# Mutating a minibinder against a Streptomyces zinc finger domain-containing protein

The target was a DNA-binding phage zinc finger domain-containing protein from Streptomyces.

Target sequence: MERPTVEQLRNLISRSESRVLSADEAARLRAGMEHLLASQAGLATEVTRLTRLLAAGSRPALDVDCPTCKAPVGSTCVTRYGQPTGAPHSQRLSTAVLPFGNTRGT

Starting binder, the first template: SKKKKKLKEKAKKRLEAIKSEPGASQIALKEILKDFSKSKNLKKSNASVLKKLLDAYEAQQKAFKSTVKMLEE

The two are predicted to dock like this:
């Protein structure tokens, strides 16, 4: 079953107000609503990603644990000798500003 | 530069405005899906809400695209 476009979804909603939908029409309307839910979630993810990128000049790395030195959320990175670094480890910054690739909840 | 910093702050405010609604919209849409799955019928009240959610999504997507374009130089 092909997902409806936004306009096709509007038409299905309006049609449902006038009559009982066929099984195929109901399935398509359901698919459209599920797509809308996923699209809203995707937009929220992109808004969050861009917000984090814009904050990169402040302290984006503090929002995650460092994968290199294991510094916790809110703490600056440290060297292997325990001295504070002047900049976050590159992997920490990348984690803080990039989305994860594979998620099952999307 | 000072202009670029102000532009980034404006973009951040726009993004926060878009971000503020996702929980309520998702809850409403999930409830509509639940009701529709039970009855196979879209109640008129749910149809009205769904139309508003669709319009809101399009407006948010447009605002996001505009914000991205504003940051491109």
């Amino acid at each position: 079953m092909e997902r409806p476009t936004v306009e096709q979804l509007r038409n299905l909603i309006s049609r449902s107000e006038s009559r009982v939908l066929s099984a195929d029409e109901a399935a398509r309307l359901r698919a459209g609503m599920e797509h809308l839910l996923a699209s809203q979630a995707g937009l929220a993810t992109e808004v969050t990603r861009l917000t984090r990128l814009l904050a990169a000049g402040s302290r984006p790395a503090l929002d995650v644990d460092c994968p290199t030195c294991k510094a916790p959320v809110g703490s600056t990175c440290v060297t292997r000798y325990g001295q504070p670094t002047g900049a976050p480890h590159s992997q920490r910054l990348s984690t803080a500003v990039l989305p994860f690739g594979n998620t099952r909840g999307t | 530069s000072k202009k670029k910093k102000k532009l980034k702050e404006k973009a951040k405010k726009r993004l926060e405005a878009i971000k503020s609604e996702p929980g309520a919209s998702q809850i409403a849409l999930k409830e509509i899906l639940k009701d529709f799955s039970k009855s196979k019928n879209l109640k008129k009240s749910n149809a009205s809400v769904l139309k508003k959610l669709l319009d809101a999504y399009e407006a948010q997507q447009k605002a996001f695209k505009s914000t991205v374009k504003m940051l491109e130089e």

All structures and changes in binding described here were predicted by a computational model, not measured.

## Design 1

The mutations p.Leu33Glu, p.Asp55Thr and p.Tyr57His spanned both binder helices. Leu33 had rested on target Met33 and Glu34, Asp55 had formed a salt bridge with target Arg10, and Tyr57 had lain against target Leu36, Ser39, Gln40 and Leu43.

This design was expected to be a much weaker binder, and the template stayed. No reliable pose emerged. Placing a carboxylate beside target Glu34 and removing a salt bridge were both plausible costs.

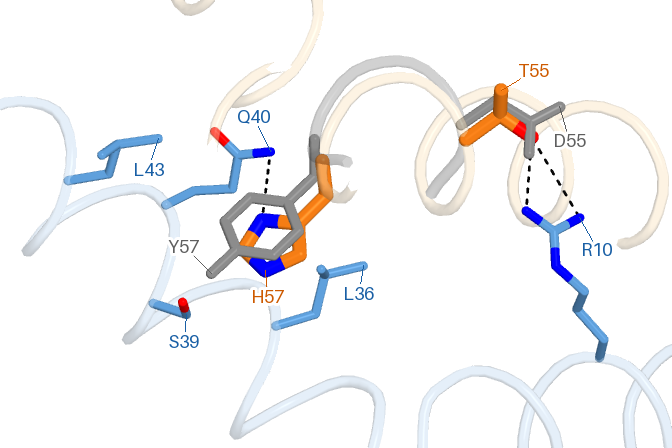
The sites of p.Tyr57His and p.Asp55Thr, with old side chains gray, new ones orange, and target Arg10, Leu36, Ser39, Gln40 and Leu43 blue. Only one of the repeated predictions is pictured each time, with dashes for its possible hydrogen bonds; only those that persist from model to model count as bonds in the text.

## Design 2

Next came p.Lys30Arg, p.Phe36Trp and p.Ala47Pro. Binder Lys30 had touched target Leu37, Phe36 had sat among target Ala26, Leu29, Arg30 and Met33, and Ala47 had met target Glu17.

A far weaker binder was expected, and it could not be placed with confidence. Proline lacks the amide hydrogen that helical bonding needs, so it may have disturbed helix 2, though its effect was not isolated.

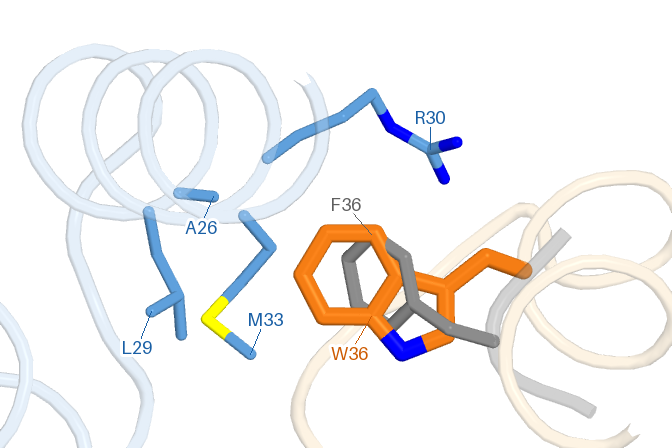
The p.Phe36Trp site with target Ala26, Leu29, Arg30 and Met33.

## Design 3

Helix 1 received p.Leu33Ile, p.Phe36Tyr and p.Ser37Thr. The leucine and phenylalanine had shared target Met33, while the serine had hydrogen-bonded to target Arg30.

The design was expected to bind about as well as the template and was not adopted. Ile33 additionally reached target Leu37, Tyr36 hydrogen-bonded to the backbone of target Ala26, and Thr37 preserved the bond to target Arg30. These similar side chains apparently did much the same job.

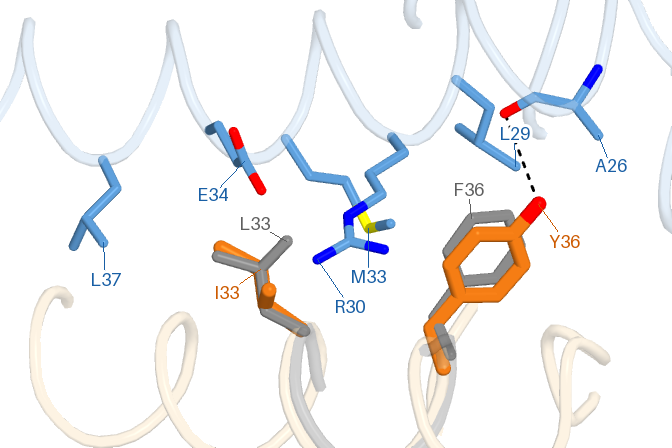
The p.Phe36Tyr and p.Leu33Ile sites near target Ala26, Arg30, Met33 and Leu37, with the old binder overlaid on the new pose.

## Design 4

Here p.Phe36Tyr was combined with p.Leu29Val and p.Leu42Tyr. Binder Leu29 had covered target Met33, Leu36 and Leu37. Leu42, in the binder's loop, had touched target Ser16 and shared target Leu29 with the phenylalanine.

The expectation was a much weaker binder. Val29 retained only target Leu37, Tyr36 shifted to hydrogen-bond with target Ser16, and Tyr42 lay on target Ser16 and Glu17. Since Tyr36 had been tolerated in design 3, the shorter valine or bulkier loop residue seemed likelier culprits.

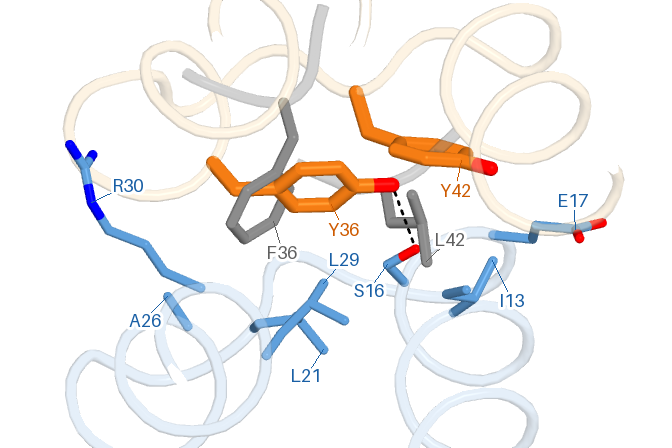
The p.Phe36Tyr and p.Leu42Tyr sites with target Ser16, Glu17, Leu21 and Leu29.

## Design 5

This design carried p.Leu33Thr, p.Tyr57Phe and p.Glu58Val. Binder Leu33 had contacted target Met33 and Glu34, and Tyr57 the patch around target Ser39. Glu58 had touched target Val6 and paired with target Arg10.

Predicted binding was essentially unchanged, and the template was kept. Thr33 only grazed its neighbours, Phe57 preserved the tyrosine's packing, and Val58 kept target Val6 without the salt bridge. Neither that bridge nor the tyrosine hydroxyl appeared indispensable.

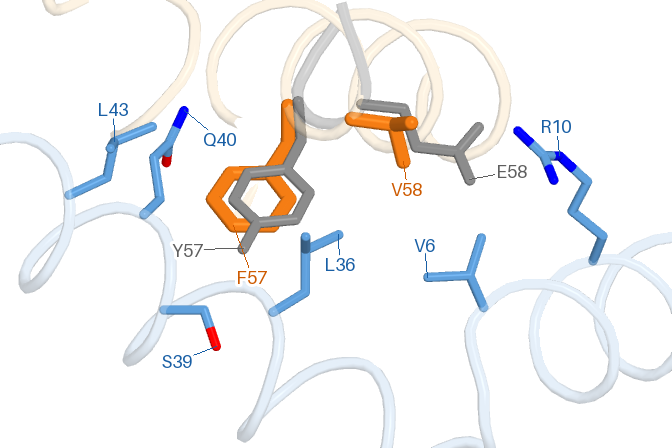
The p.Tyr57Phe and p.Glu58Val sites with target Val6, Arg10, Leu36, Ser39, Gln40 and Leu43.

## Design 6

The mutations were p.Leu15Val, p.Leu29Phe, p.Leu33Val and p.Gln61Ile. Binder Leu15 had leaned on target Val47 and Leu50, the other two leucines had shared target Met33, and Gln61 had brushed target Leu43.

Together they were expected to give a far weaker binder. There was no dependable pose, but reshaping three leucines may have spoiled the fit of helix 1, particularly as valine is a poorer helix former.

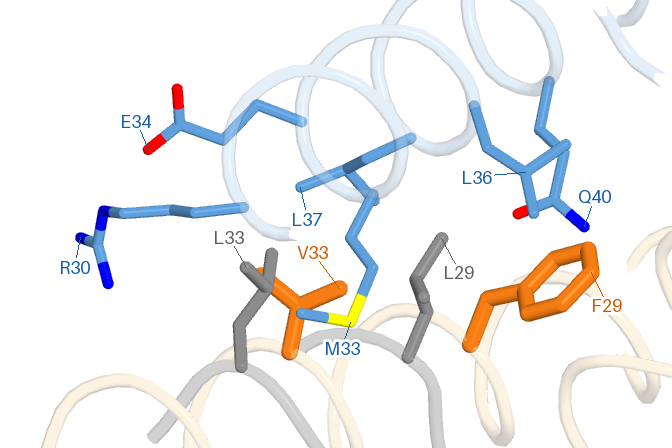
The p.Leu29Phe and p.Leu33Val sites near target Met33, Glu34, Leu36 and Leu37, with the variant overlaid on the template's pose.

## Design 7

In this design p.Leu29Lys and p.Phe36Trp accompanied p.Leu53Tyr. Binder Leu29 and Phe36 had flanked target Met33, whereas Leu53 had made no consistent target contact.

The result was expected to be a weaker binder. Lys29 held only target Leu37, and Trp36 lost target Ala26. Tyr53 reached target Met33, Leu36, Leu37 and Gln40, hydrogen-bonding to that glutamine and the Leu36 backbone. These gains apparently failed to offset the losses, perhaps chiefly the nonpolar packing at binder position 29.

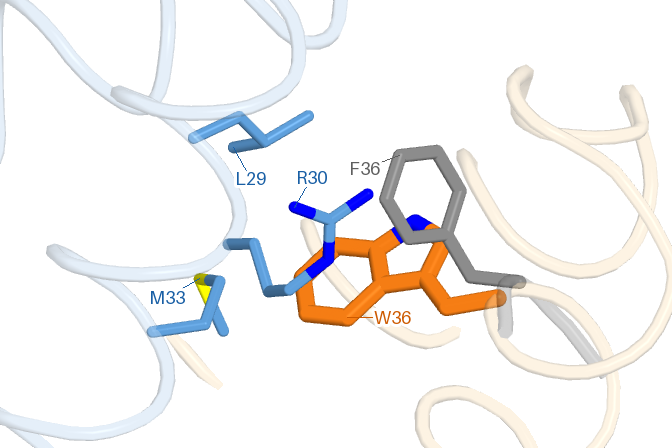
The p.Phe36Trp site near target Leu29, Arg30 and Met33, with the old binder overlaid on the new pose.

## Design 8

The next combination was p.Leu15Thr, p.Phe36Met, p.Glu58Tyr and p.Leu71Met. Binder Leu15 and Leu71 had together covered target Val47, Leu50 and Leu54. Phe36 had nestled beside target Leu29, and Glu58 had bridged to target Arg10.

A much weaker binder was expected, with no trustworthy pose. Hydrophobic packing may have suffered at both ends of the interface at once.

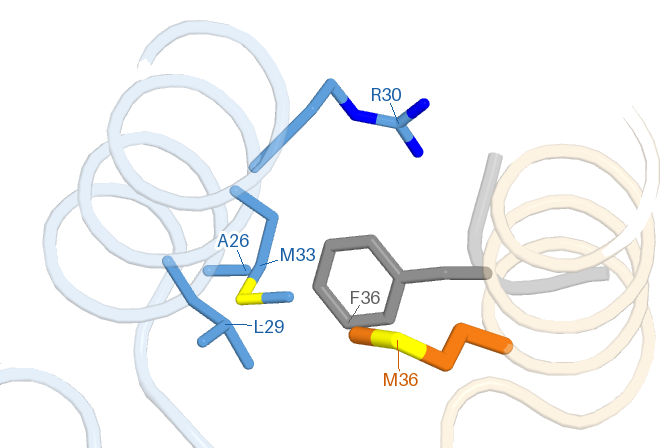
The p.Phe36Met site with target Ala26, Leu29, Arg30 and Met33.

## Design 9

Both p.Ala11Ser and p.Leu33Ala fell in helix 1. Ala11 had scarcely reached target Leu54, while Leu33 had lain over target Met33 and Glu34.

This pair was expected to make a far weaker binder, and its placement was uncertain. Alanine may have left target Met33 uncovered, and serine may have loosened the helix. Lost contacts alone were an incomplete explanation, because Thr33 had been tolerated while hardly touching the target.

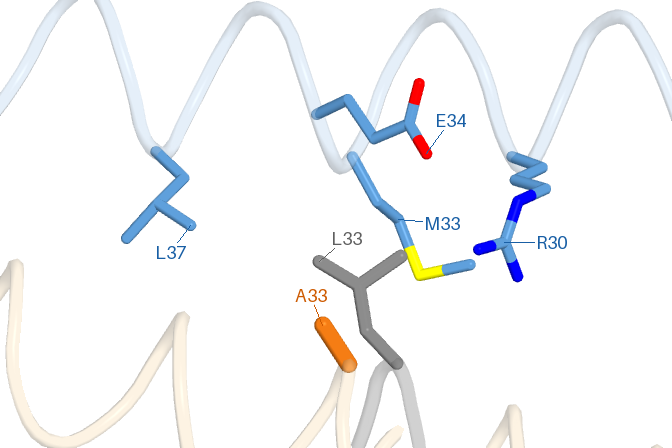
The p.Leu33Ala site near target Arg30, Met33, Glu34 and Leu37, with the variant overlaid on the template's pose.

## Design 10

Two binder leucines changed through p.Leu15Met and p.Leu54Ile. The first had touched target Val47 and Leu50, the second target Val6, Leu9, Arg10 and Leu36.

The design was expected to be a much weaker binder. Ile54 kept those partners and added target Met33, but the pose shifted, Met15 found no steady contact, and binder Ile18 left target Val47. That pattern suggested a loosened grip around binder position 15, although either mutation could have caused the shift.

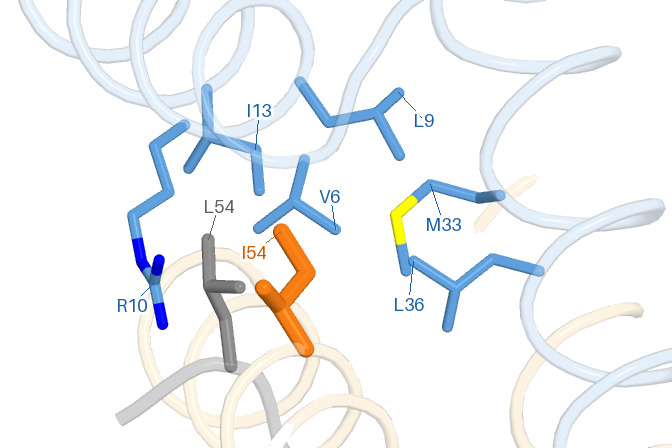
The p.Leu54Ile site with target Val6, Leu9, Arg10, Ile13, Met33 and Leu36.

## Design 11

Here p.Leu15Ala was paired with p.Leu50Phe. Binder Leu15 had covered target Val47 and Leu50, while the binder's own Leu50 had sat against target Ile13 and Met33.

The prediction was a far weaker binder without a credible pose. Alanine could have left a gap, and the rigid phenyl ring could have crowded a space suited to leucine.

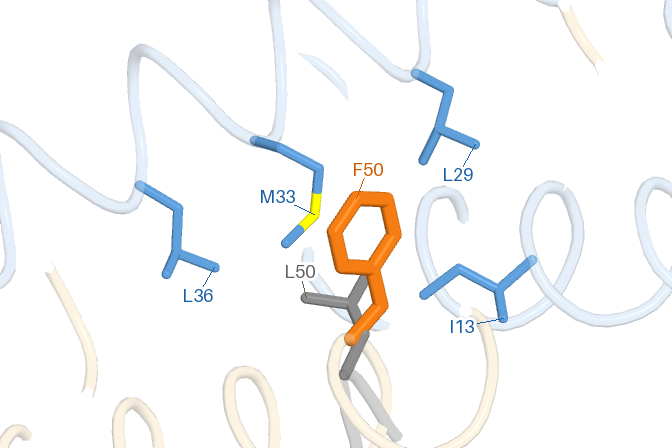
The p.Leu50Phe site with target Ile13, Leu29, Met33 and Leu36.

## Design 12

The mutations p.Lys12Leu and p.Gln60Asn affected one helix each. Lys12 had rested against target Leu54, and Gln60 had only skimmed target Leu43.

This design was expected to be a stronger binder and became the template. Leu12 packed against target Thr51 as well as Leu54, while Asn60 stayed marginal. Replacing a charged side chain with a nonpolar one beside a target leucine was the likelier benefit, though neither mutation was tested alone.

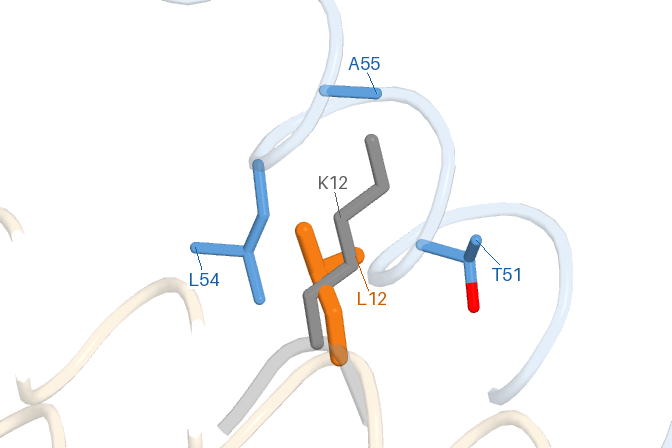
The p.Lys12Leu site with target Thr51, Leu54 and Ala55.

## Design 13

The new template received p.Lys8Leu, p.Ala11Val, p.Leu54Gly and p.Tyr57Ala. Lys8 had touched target Leu54 and hydrogen-bonded to its backbone, with Ala11 grazing the same residue. Binder Leu54 and Tyr57 had shared target Leu36 and extended to target Leu9 and Leu43, respectively.

A much weaker binder was expected, and no convincing pose was found. Removing two large side chains probably hollowed out the interface, and glycine may also have destabilized helix 2.

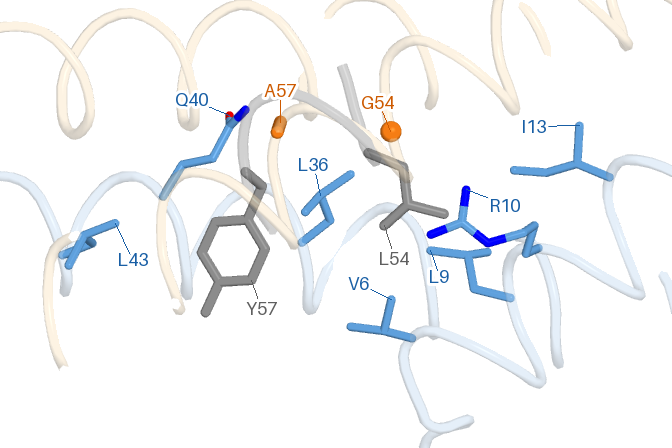
The p.Tyr57Ala and p.Leu54Gly sites near target Leu9, Arg10, Leu36 and Leu43, with the variant overlaid on the template's pose.

## Design 14

This design combined p.Lys5Arg, p.Pro22Ile and p.Tyr57His. Lys5 had lacked a steady partner, Pro22 had touched target Ala44, and Tyr57 had spanned target Leu36, Ser39, Gln40 and Leu43.

It was expected to be a far weaker binder. The binder adopted a different pose, with Arg5 still free, Ile22 just brushing target Leu43 and His57 hardly reaching target Gln40. Lost central packing probably mattered, but the contacts did not reveal why the pose changed.

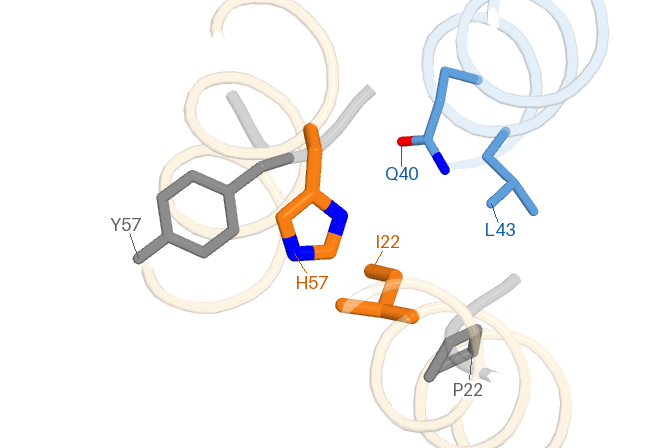
The p.Tyr57His and p.Pro22Ile sites near target Gln40 and Leu43, with the old binder overlaid on the new pose.

## Design 15

Next were p.Gln26Trp, p.Glu58His, p.Phe64Tyr and p.Leu71Ile. Gln26 had contacted target Leu37 and Ala41, and Glu58 target Val6 and Arg10. Phe64 had covered target Leu43, Glu46, Val47 and Leu50, and Leu71 target Leu50 and Leu54.

These mutations were expected to yield a weaker binder. Tyr64 kept the ring's contacts, but Trp26 touched only target Gln40, His58 lacked the salt bridge, and Ile71 lost target Leu50. Several small losses may have added up.

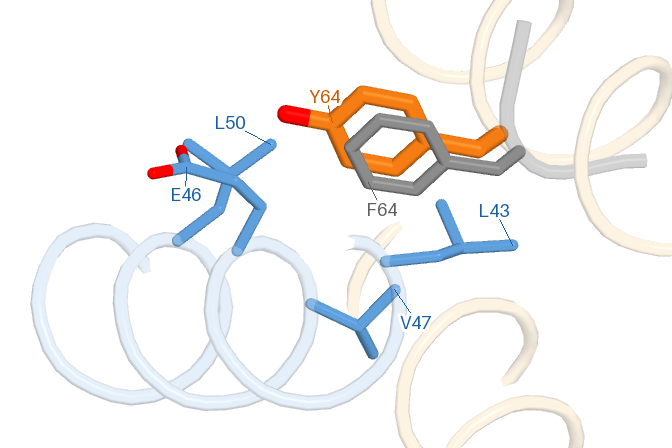
The p.Phe64Tyr site with target Leu43, Glu46, Val47 and Leu50.

## Design 16

Two binder serines were replaced by p.Ser25Asn and p.Ser48Lys. Ser25 had lightly touched target Gln40, and Ser48 had made no lasting contact.

The design was expected to be neither a stronger nor a weaker binder, so the template stood. Asn25 grazed target Gln40 and Lys48 grazed target Glu17, presumably too lightly to matter.

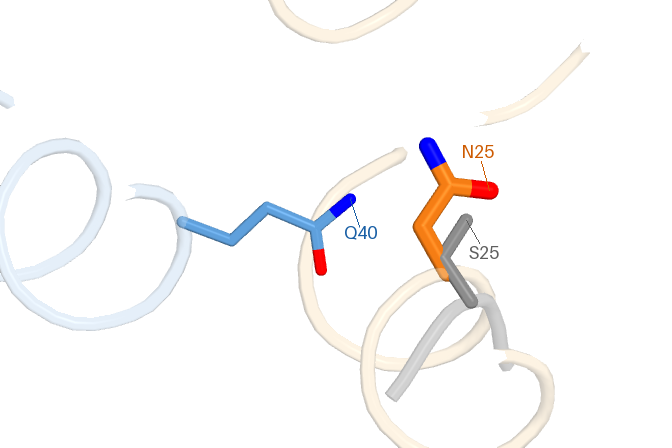
The p.Ser25Asn site with target Gln40.

## Design 17

Here p.Lys4Arg and p.Gln61Met joined p.Ser48Lys and p.Tyr57His. Lys4 and Ser48 had lacked steady target partners, Gln61 had brushed target Leu43, and Tyr57 had covered target Leu36, Ser39, Gln40 and Leu43.

A stronger binder was expected, and all four mutations entered the template. His57 preserved the tyrosine's packing and hydrogen-bonded to target Ser39. Met61 packed against target Leu43 and Phe100, and binder Val68 gained target Val97, while Arg4 and Lys48 remained peripheral.

The added hydrogen bond and nonpolar packing could both have helped. Because His57 had also appeared in designs 1 and 14, its value seemed to depend on the accompanying residues.

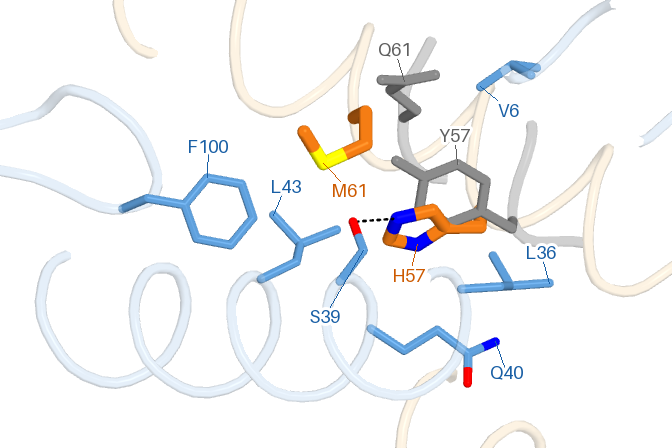
The p.Tyr57His and p.Gln61Met sites with target Leu36, Ser39, Gln40, Leu43 and Phe100.

## Design 18

This template then received p.Lys5Arg, p.Pro22Ile and p.Ser25Asn, all in helix 1. Lys5 had made no stable contact, Pro22 had met target Ala44, and Ser25 had skimmed target Gln40.

The design was expected to be a stronger binder and was adopted. Ile22 reached target Gln40, Leu43 and Ala44, while Arg5 stayed free and Asn25 marginal. Binder Gln26 gained target Gln40, and Glu58 no longer sat near the like charge of target Glu7. However, binder Ile18 lost target Val47, and Met61 lost target Phe100.

Isoleucine plausibly offered broader packing and a more regular helix than proline. Yet Arg5, Ile22 and His57 had all been present in design 14, so any benefit apparently required the right background, perhaps including Met61.

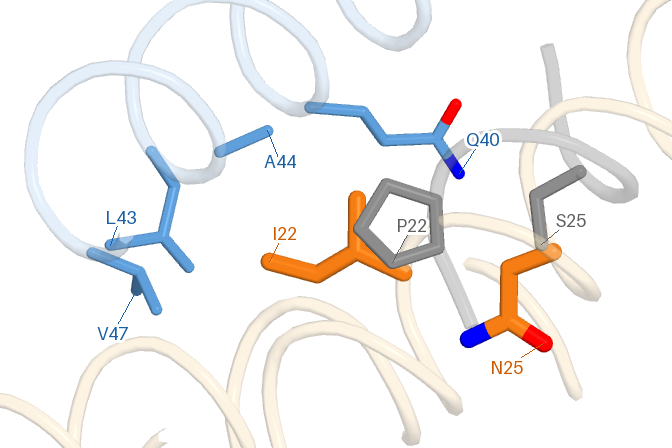
The p.Pro22Ile and p.Ser25Asn sites with target Gln40, Leu43, Ala44 and Val47.

## What the predictions favored

Design 18 was the best overall. It combined the mutations of designs 12, 17 and 18, had a confidently predicted interface, and was expected to be a much stronger binder than the start.

Final sequence: SKKRRKLKEKALKRLEAIKSEIGANQIALKEILKDFSKSKNLKKSNAKVLKKLLDAHEANMKAFKSTVKMLEE

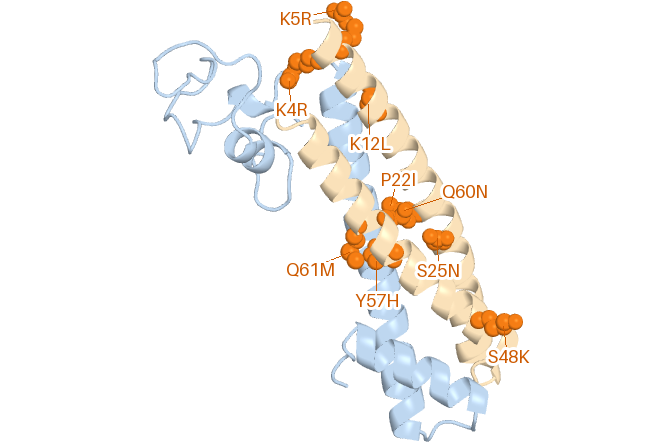
The final complex, with the target pale blue, the binder pale orange, and side chains that differ from the start as orange spheres.

The predictions favored a long nonpolar face running along both binder helices. Binder Leu29, Phe36, Leu50 and Leu54 covered the surface around target Ile13, Met33 and Leu36. At the other end, binder Leu12, Leu15, Phe64 and Leu71 covered target Val47, Leu50, Thr51 and Leu54. Between them, the preferred combination was nonpolar Ile22 and Met61 with a ring at binder position 57, where histidine could hydrogen-bond to target Ser39 in a suitable background.

Polar contacts bordered this face. Binder Asp55 and Glu58 paired with target Arg10, Lys51 with target Glu17, Ser37 with target Arg30, and Lys8 with the backbone of target Leu54. Of these, Glu58 appeared replaceable, and threonine could stand in for Ser37.

The predictions disfavored designs that replaced binder Leu15 or Leu29, put glutamate or alanine at position 33, cut back positions 54 and 57, or introduced proline or glycine into helix 2. Because mutations always came in groups, these cautions were inferences. Overall, the favored designs kept the central leucines intact and added nonpolar packing beside them.